Designing a nanobody against the methyltransferase RsmD

The starting design is a 126-residue nanobody whose CDR3 loop lies along a strand of its target, the 16S rRNA (guanine(966)-N(2))-methyltransferase RsmD from Bacillota. All structures and binding outcomes here are computer predictions, not measurements.

Target sequence: MRVITGKARGRKLKDCPRKEVRPTSQRAKEGIFNKIGPFLEGKVFLDLFAGSGNIGIEAISRGAELCIFIEKNSECVKIIYENLKNTGLNDFARVYRMDVRKGLKEVHKEKILLDYIFMDPPYFKNFYVPVIEKINNYSLLKEKGILVVEHYKSIDLPEKINSLVKGEVKKYGDSWVTYYFKS

Starting design: EVQLVESGGGLVQAGDSLRLSCTASGRTFSLAYTAWFRQAPGKEREFVSVIEKSDGSTDYADSVRGRFSISADSAKNTVYLQMNSLKPEDTAVYYCAVINVLLDDPEEYGDFVSHWGQGTQVTVSS

Structure prediction before any mutation:
Amino acid sequence: MRVITGKARGRKLKDCPRKEVRPTSQRAKEGIFNKIGPFLEGKVFLDLFAGSGNIGIEAISRGAELCIFIEKNSECVKIIYENLKNTGLNDFARVYRMDVRKGLKEVHKEKILLDYIFMDPPYFKNFYVPVIEKINNYSLLKEKGILVVEHYKSIDLPEKINSLVKGEVKKYGDSWVTYYFKS
Amino acid sequence: EVQLVESGGGLVQAGDSLRLSCTASGRTFSLAYTAWFRQAPGKEREFVSVIEKSDGSTDYADSVRGRFSISADSAKNTVYLQMNSLKPEDTAVYYCAVINVLLDDPEEYGDFVSHWGQGTQVTVSS
Repeated sequence: MRVITGKARGRKLKDCPRKEVRPTSQRAKEGIFNKIGPFLEGKVFLDLFAGSGNIGIEAISRGAELCIFIEKNSECVKIIYENLKNTGLNDFARVYRMDVRKGLKEVHKEKILLDYIFMDPPYFKNFYVPVIEKINNYSLLKEKGILVVEHYKSIDLPEKINSLVKGEVKKYGDSWVTYYFKS
Repeated sequence: EVQLVESGGGLVQAGDSLRLSCTASGRTFSLAYTAWFRQAPGKEREFVSVIEKSDGSTDYADSVRGRFSISADSAKNTVYLQMNSLKPEDTAVYYCAVINVLLDDPEEYGDFVSHWGQGTQVTVSS
């Protein structure tokens, strides 16, 4: 996978060797950033289930002021660290090696508000809605913030979760991207 | 872009105290920990103490627990290491380090250091 745009354009990113569900395609990544940016100067980004950091690193490359990566797997955290070092973007990144639910609590405790939250959970039942509910309950998104959910086409996401309302759904083969906005 | 400036090292006698300072500049808001490491002549660099930026929690190597105290002044972006009851075996170059990975295992801090200071010499004569 390569960085598409910005400060680290063209740099190769190492992949996590242990993935339960397949990574965001280059096509899906392009589609996401065409919708939410192309440039993210001054924005604060949260990459949940970060894997290799592919999405969060793209956000920093496009000018995000801070990206927080939450990843439980130690091997993937080492990959994120290496990718950040090799792209020269480490000073714009903070990495939480922990379960996403614990990481969301830490973000809330530090009173960090996000312009964008990306999540691409592994294949588990009931994983999407409980995490989205925590995002809402902690009021983590800024007023005009966007939650971006990558999911398998067979996963049916609710039209509304508390104050978050489903907007556009973009389809990239078997991998779909659903956008949630604050009402 | 993060830069670290250490100060406060010197030559003292056993039983004396010293206070080290580490001031960070540049993009510091991504940092999770500030830590002190030390390297004695002919030995590997070893962990001394750490402070977590978010909640001020601290930890210490067993060899310094009860004698050393780490603290922070967030307004000055400065972390202090108060070293009391110094012993000759505390003689080392002391390094400030910053870490942007929030960990649940403190033994891994050295693996994720994003920036090292240049070091300050502490010499404790008997």

Numbering runs sequentially along each chain and follows no antibody scheme. In CDR3, binder N100 and L102 pair backbone to backbone with target V95 and R97, while binder L103, D104 and E108 gather around that same arginine. Further along the loop, F112 rests on a target helix at V77, K78 and Y81. CDR1 meets target E65, L66, D91, F92 and R94, and CDR2 faces target E106 and E110 on another helix. Each round makes one or two swaps in the running best, which is at first the starting design.

Round 1. L103P+S114Y changes two CDR3 residues, a leucine lying against target R97 and a serine grazing target N90. What this variant does to predicted binding is reduce it sharply, and the starting design stays. No reliable pose emerges. Proline may distort the backbone beside the paired strand, but its effect cannot be separated from that of the bulky tyrosine.

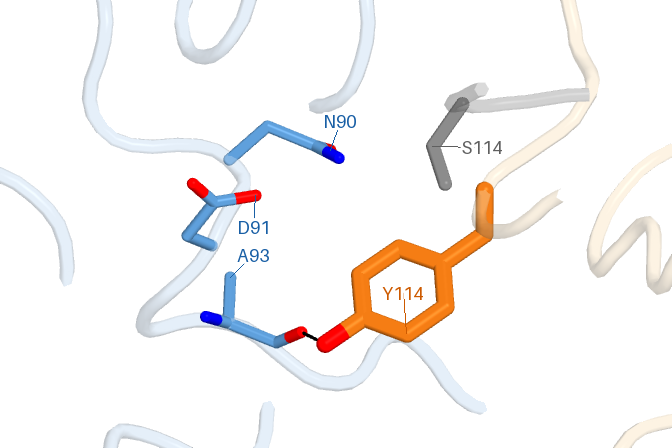
S114Y beside target N90, D91 and A93, with the old side chain in gray, the new one in orange and target residues in blue. Dashes in these pictures mark polar contacts in a single prediction; the text goes by what most predictions agree on, which may be fewer bonds.

Round 2. D111T removes the charge from a CDR3 residue that only brushes target Y81. With this swap, the modelled complex holds about as well as before, and the running best is unchanged. Threonine makes the same marginal contact, which suggests that the aspartate contributes little.

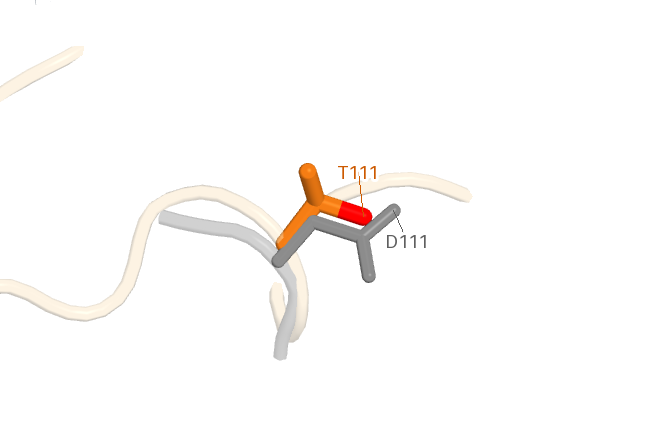
D111T, with no target residue near enough to be drawn.

Round 3. D105E+S114E places glutamates at two CDR3 positions that make glancing contact with target R97 and N90, respectively. This variant is predicted to be a far weaker binder than the running best and is dropped. It cannot be placed on the target with confidence, so contacts offer no explanation. Both variants that enlarge S114 have fared badly, hinting at limited room there, though neither tests that position alone.

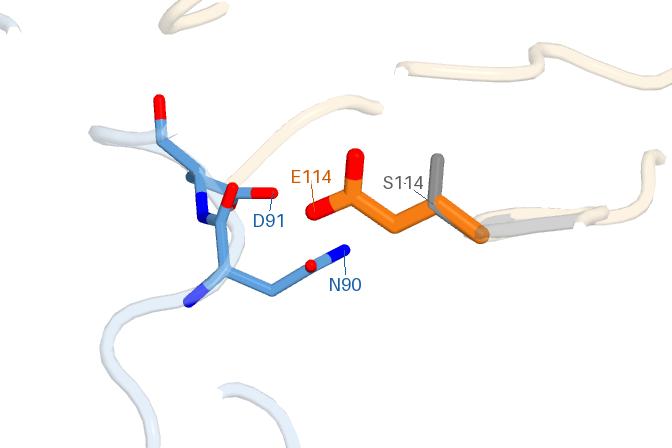
S114E near target N90 and D91, with the variant laid onto the earlier design's pose.

Round 4. F29S+L102Y alters two loops. In CDR1, F29 covers target E65 and L66 and makes a backbone hydrogen bond to R94; in CDR3, the L102 side chain lies on target Y96 and M98. What the pair does to computed binding is reduce it, and it is set aside. Again the pose is uncertain. Losing the phenylalanine ring could be the cost, as could fitting in the tyrosine.

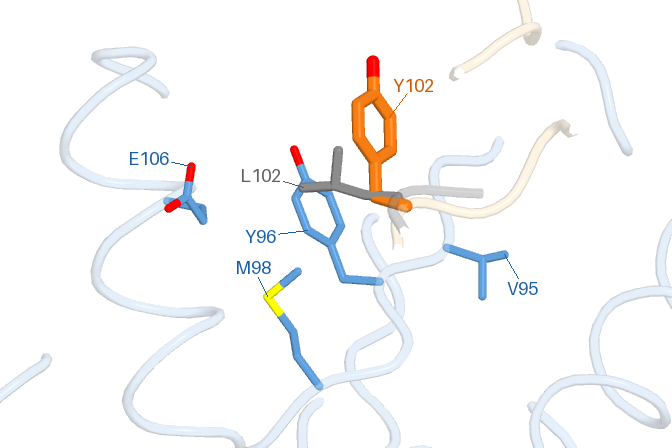
L102Y among target V95, Y96, M98 and E106.

Round 5. L102Y+F112Y replaces the same leucine together with the phenylalanine on target V77, K78 and Y81. Owing to these swaps, the predicted complex strengthens, and both are carried forward. Binder Y102 keeps the strand pairing and now lies against target R94 and Y96, while Y112 keeps the helix contacts. Binder E52 no longer sits close to the like-charged target E106, although binder S54 and N100 each lose a contact. Neither swap can take sole credit, but with Y102 tolerated here, F29S becomes the likelier cause of the loss in round 4.

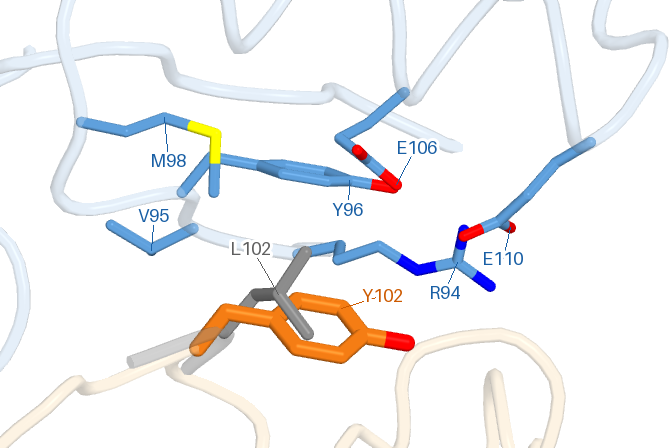
L102Y with target R94, V95, Y96, M98, E106 and E110.

Round 6. L103D puts an acid in place of the leucine resting on target R97. The variant is expected to be a much weaker binder than the running best, so leucine stays. The aspartate does form a salt bridge with R97, and binder D104 gains one with target K102, but binder E108 loses its own bridge to R97. The new acid may simply displace an existing partner while paying to shed its water. Added salt bridges need not improve an interface.

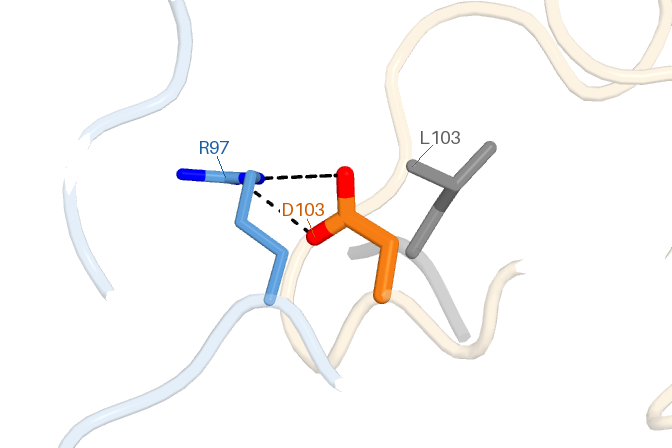
L103D beside target R97.

Round 7. N100M+Y102S changes both strand-pairing residues. N100 also hydrogen-bonds to the backbone of target N90 and A93, and Y102 covers target R94 and Y96. The effect on modelled binding is to reduce it, and neither swap is kept. The pairing survives, but methionine trades the other hydrogen bonds for packing against target Y81, L84 and N90, and serine packs against Y96 alone. Binder D104 also loses its bridge to target R97. Lost polar contacts and the missing ring may both matter.

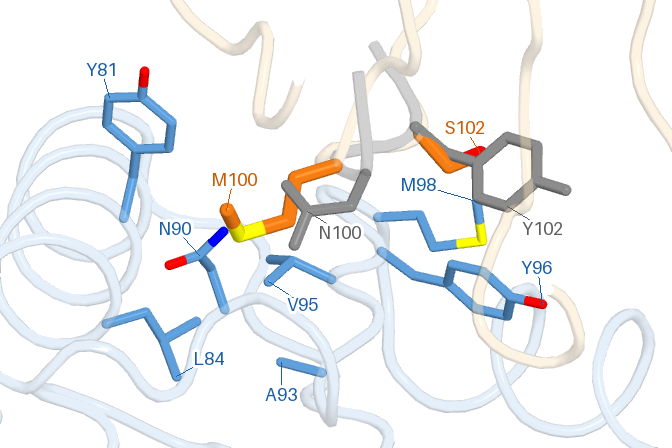
N100M+Y102S with target Y81, L84, N90, A93, V95, Y96 and M98.

Round 8. A32I enlarges a CDR1 alanine that has no lasting contact with the target. Owing to A32I, the computed complex strengthens, and this becomes the running best. Isoleucine reaches target R94 and Y96, while binder Y102 gives up R94 to pack against target M98 and hydrogen-bond to E106. The larger nonpolar side chain probably fills unused space over the strand, enough to outweigh the return of binder E52 toward target E106.

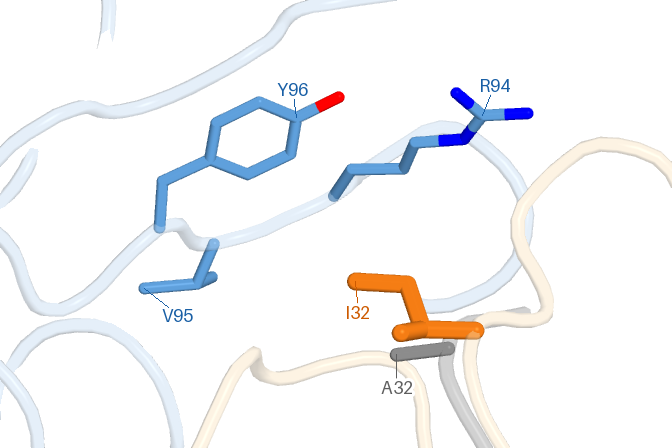
A32I beside target R94, V95 and Y96.

Round 9. N100H+D111G replaces the asparagine that hydrogen-bonds to target N90 and A93, and the aspartate at the fringe of target Y81. The variant is about equal to the running best in predicted binding and is not adopted. Histidine retains the strand pairing and the bond to the N90 backbone, loses the other hydrogen bonds, and leans on target D91. The glycine backbone hydrogen-bonds to target K78. The swaps could each be neutral, or they could cancel.

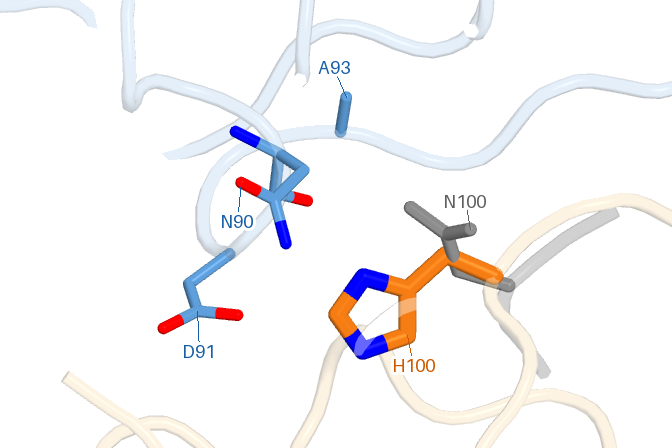
N100H near target N90, D91 and A93.

Round 10. N100H now comes alone, replacing the same asparagine at target N90 and A93. What it does to predicted binding is essentially nothing, and asparagine stays. The histidine repeats its contacts from round 9, and binder H115 also settles against target D91. The added packing plausibly offsets the lost hydrogen bonds.

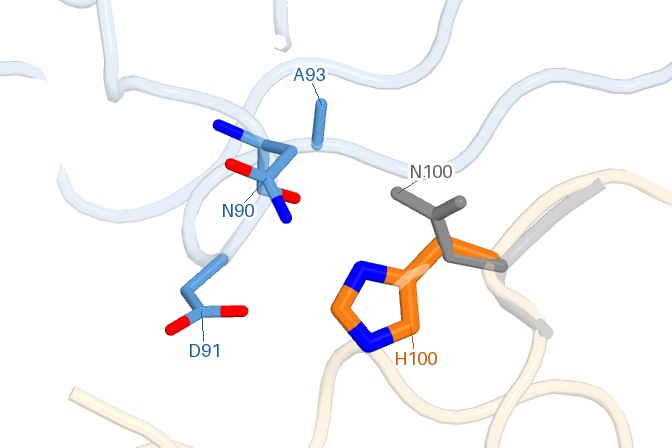
N100H as a single swap, with target N90, D91 and A93.

Round 11. D111G, also alone, removes the side chain that skims target Y81. The modelled complex is about as stable as before, and the swap is not retained. The backbone hydrogen bond to target K78 reappears without evident benefit. Since aspartate, threonine and glycine perform alike, this side chain seems to matter little.

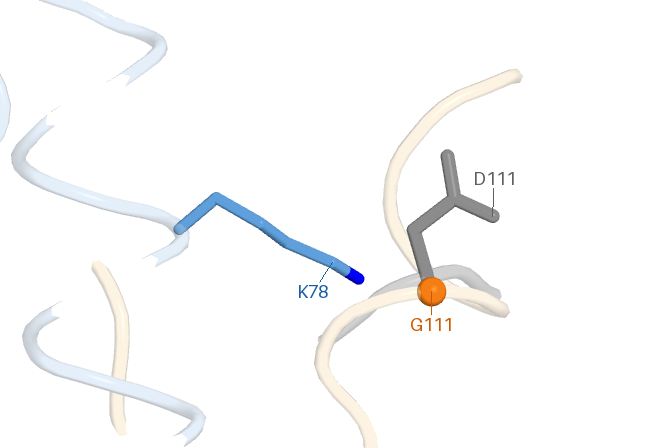
D111G beside target K78.

Round 12. E108I puts a nonpolar residue in place of the CDR3 glutamate that forms a salt bridge with target R97. The variant is a weaker predicted binder than the running best and is discarded. Isoleucine scarcely reaches the arginine, and binder V2 loses its backbone hydrogen bond to target D91. As in round 6, losing the E108 bridge accompanies a decline, suggesting that this particular charge pair is valuable.

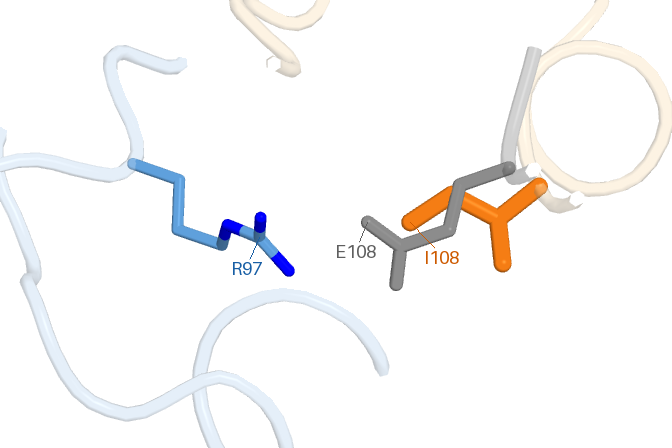
E108I beside target R97.

Round 13. S30F+E52K changes a CDR1 serine that hydrogen-bonds to the backbone of target D91, and the CDR2 glutamate near target E106. What these swaps do to computed binding is improve it, and both join the running best. Phenylalanine packs against D91, and lysine forms a salt bridge with E106. Binder V101 and Y112 gain contacts with target Y81, while binder V2 and Y102 each lose a hydrogen bond. Turning repulsion into attraction is a likely benefit, although the new ring may also contribute.

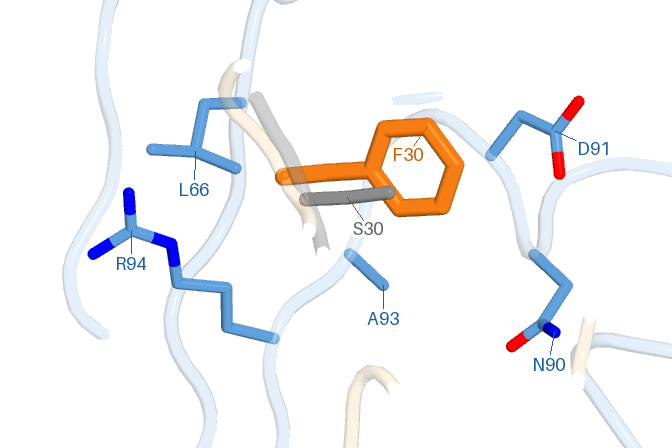
S30F among target L66, N90, D91, A93 and R94.

Round 14. K52R exchanges the lysine paired with target E106 for another basic residue. With K52R, the predicted complex stays much as it was, so lysine remains. Arginine bridges to both E106 and E110 on the target helix. A positive charge seems to be enough here, perhaps because a second bridge on the surface gains little over contact with water.

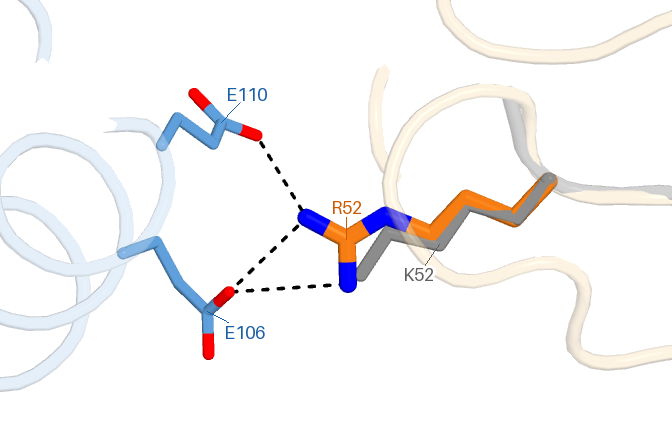
K52R with target E106 and E110.

Round 15. I32L+Y112L replaces the isoleucine on target R94 and Y96, and the tyrosine on target V77 and Y81. The variant is computed to be a far weaker binder than the running best and is rejected. L32 touches the same residues as isoleucine did. L112 still meets Y81 but loses V77 and the backbone hydrogen bond to Y81, and binder V101 also parts from Y81. These contacts point toward position 112, without isolating it.

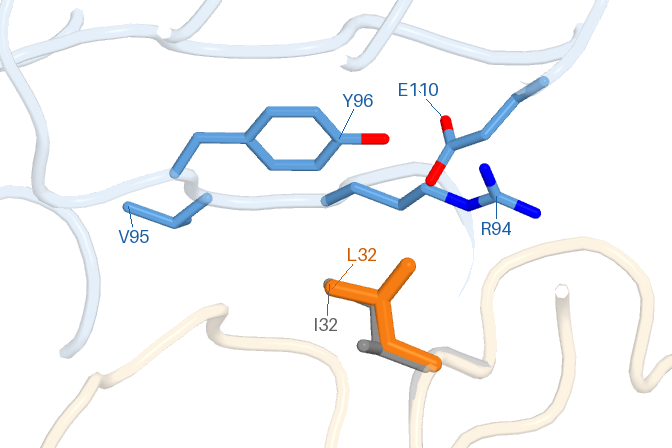
I32L with target R94, V95, Y96 and E110.

Round 16. Y112L alone removes the ring from target V77 and Y81, leaving binder I32 in place. Its effect on predicted binding is a large reduction, and tyrosine stays. The same helix contacts disappear, and new hydrogen bonds from binder S114 to target K85 and N90 do not compensate. This swap is thus sufficient for a loss like that in round 15, probably because leucine cannot span the helix surface as a flat ring does.

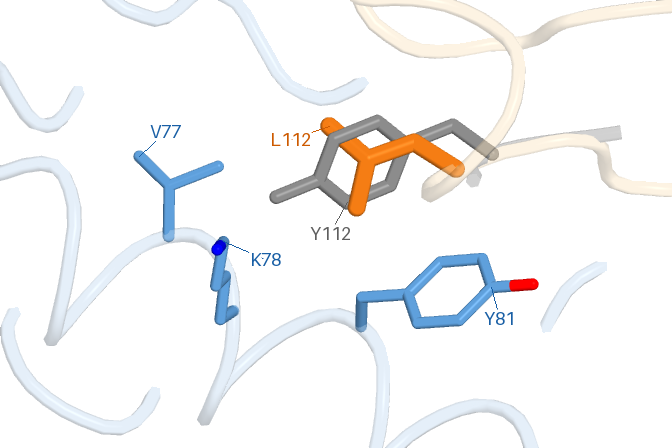
Y112L beside target V77, K78 and Y81.

Round 17. R27T+Y112I changes that tyrosine again, along with a CDR1 arginine that lies on target F92 and hydrogen-bonds to the backbone of E65 and D91. Owing to these swaps, the modelled complex weakens greatly, and neither is kept. Threonine makes no persistent contact, and isoleucine only grazes target Y81. The result fits a need for an aromatic residue at 112, though the lost arginine contacts may share the blame.

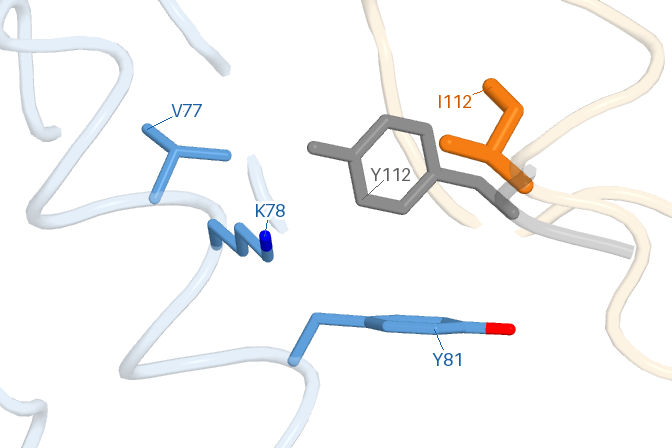
Y112I beside target V77, K78 and Y81.

The best design overall is the one from round 13, which carries S30F+A32I+E52K+L102Y+F112Y. It is predicted to bind far better than the starting design, and its interface is modelled with confidence.

Final design: EVQLVESGGGLVQAGDSLRLSCTASGRTFFLIYTAWFRQAPGKEREFVSVIKKSDGSTDYADSVRGRFSISADSAKNTVYLQMNSLKPEDTAVYYCAVINVYLDDPEEYGDYVSHWGQGTQVTVSS

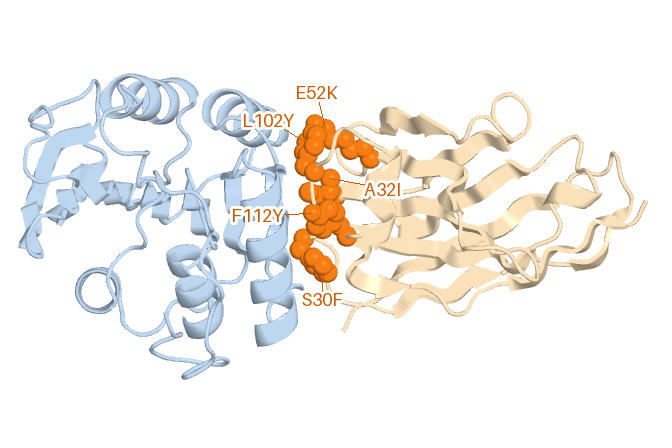
The whole final complex, with the target in pale blue, the binder in pale orange and the side chains that differ from the start as orange spheres.

Against this target, the predictions favor a binder that pairs its CDR3 backbone with target V95 and R97 and covers the neighboring surface with large side chains. Isoleucine at binder position 32 helps on its own, packing over target R94 and Y96. Tyrosine at 102 and phenylalanine at 30 fit the same picture, though each arrived with another swap. Binder position 112 calls for an aromatic ring against target V77 and Y81, and position 100 accepts a hydrogen-bonding asparagine or histidine. The favored charges complement the target's: glutamate at binder 108 for target R97, and lysine or arginine at binder 52 for target E106. Binder position 111 is permissive.

The predictions argue most directly against leucine at binder 112, aspartate in place of L103, and removal of the E108 charge. On the less certain evidence of paired swaps, they also favor keeping binder R27 and F29, leaving S114 small, and avoiding proline at 103 or methionine at 100 combined with serine at 102.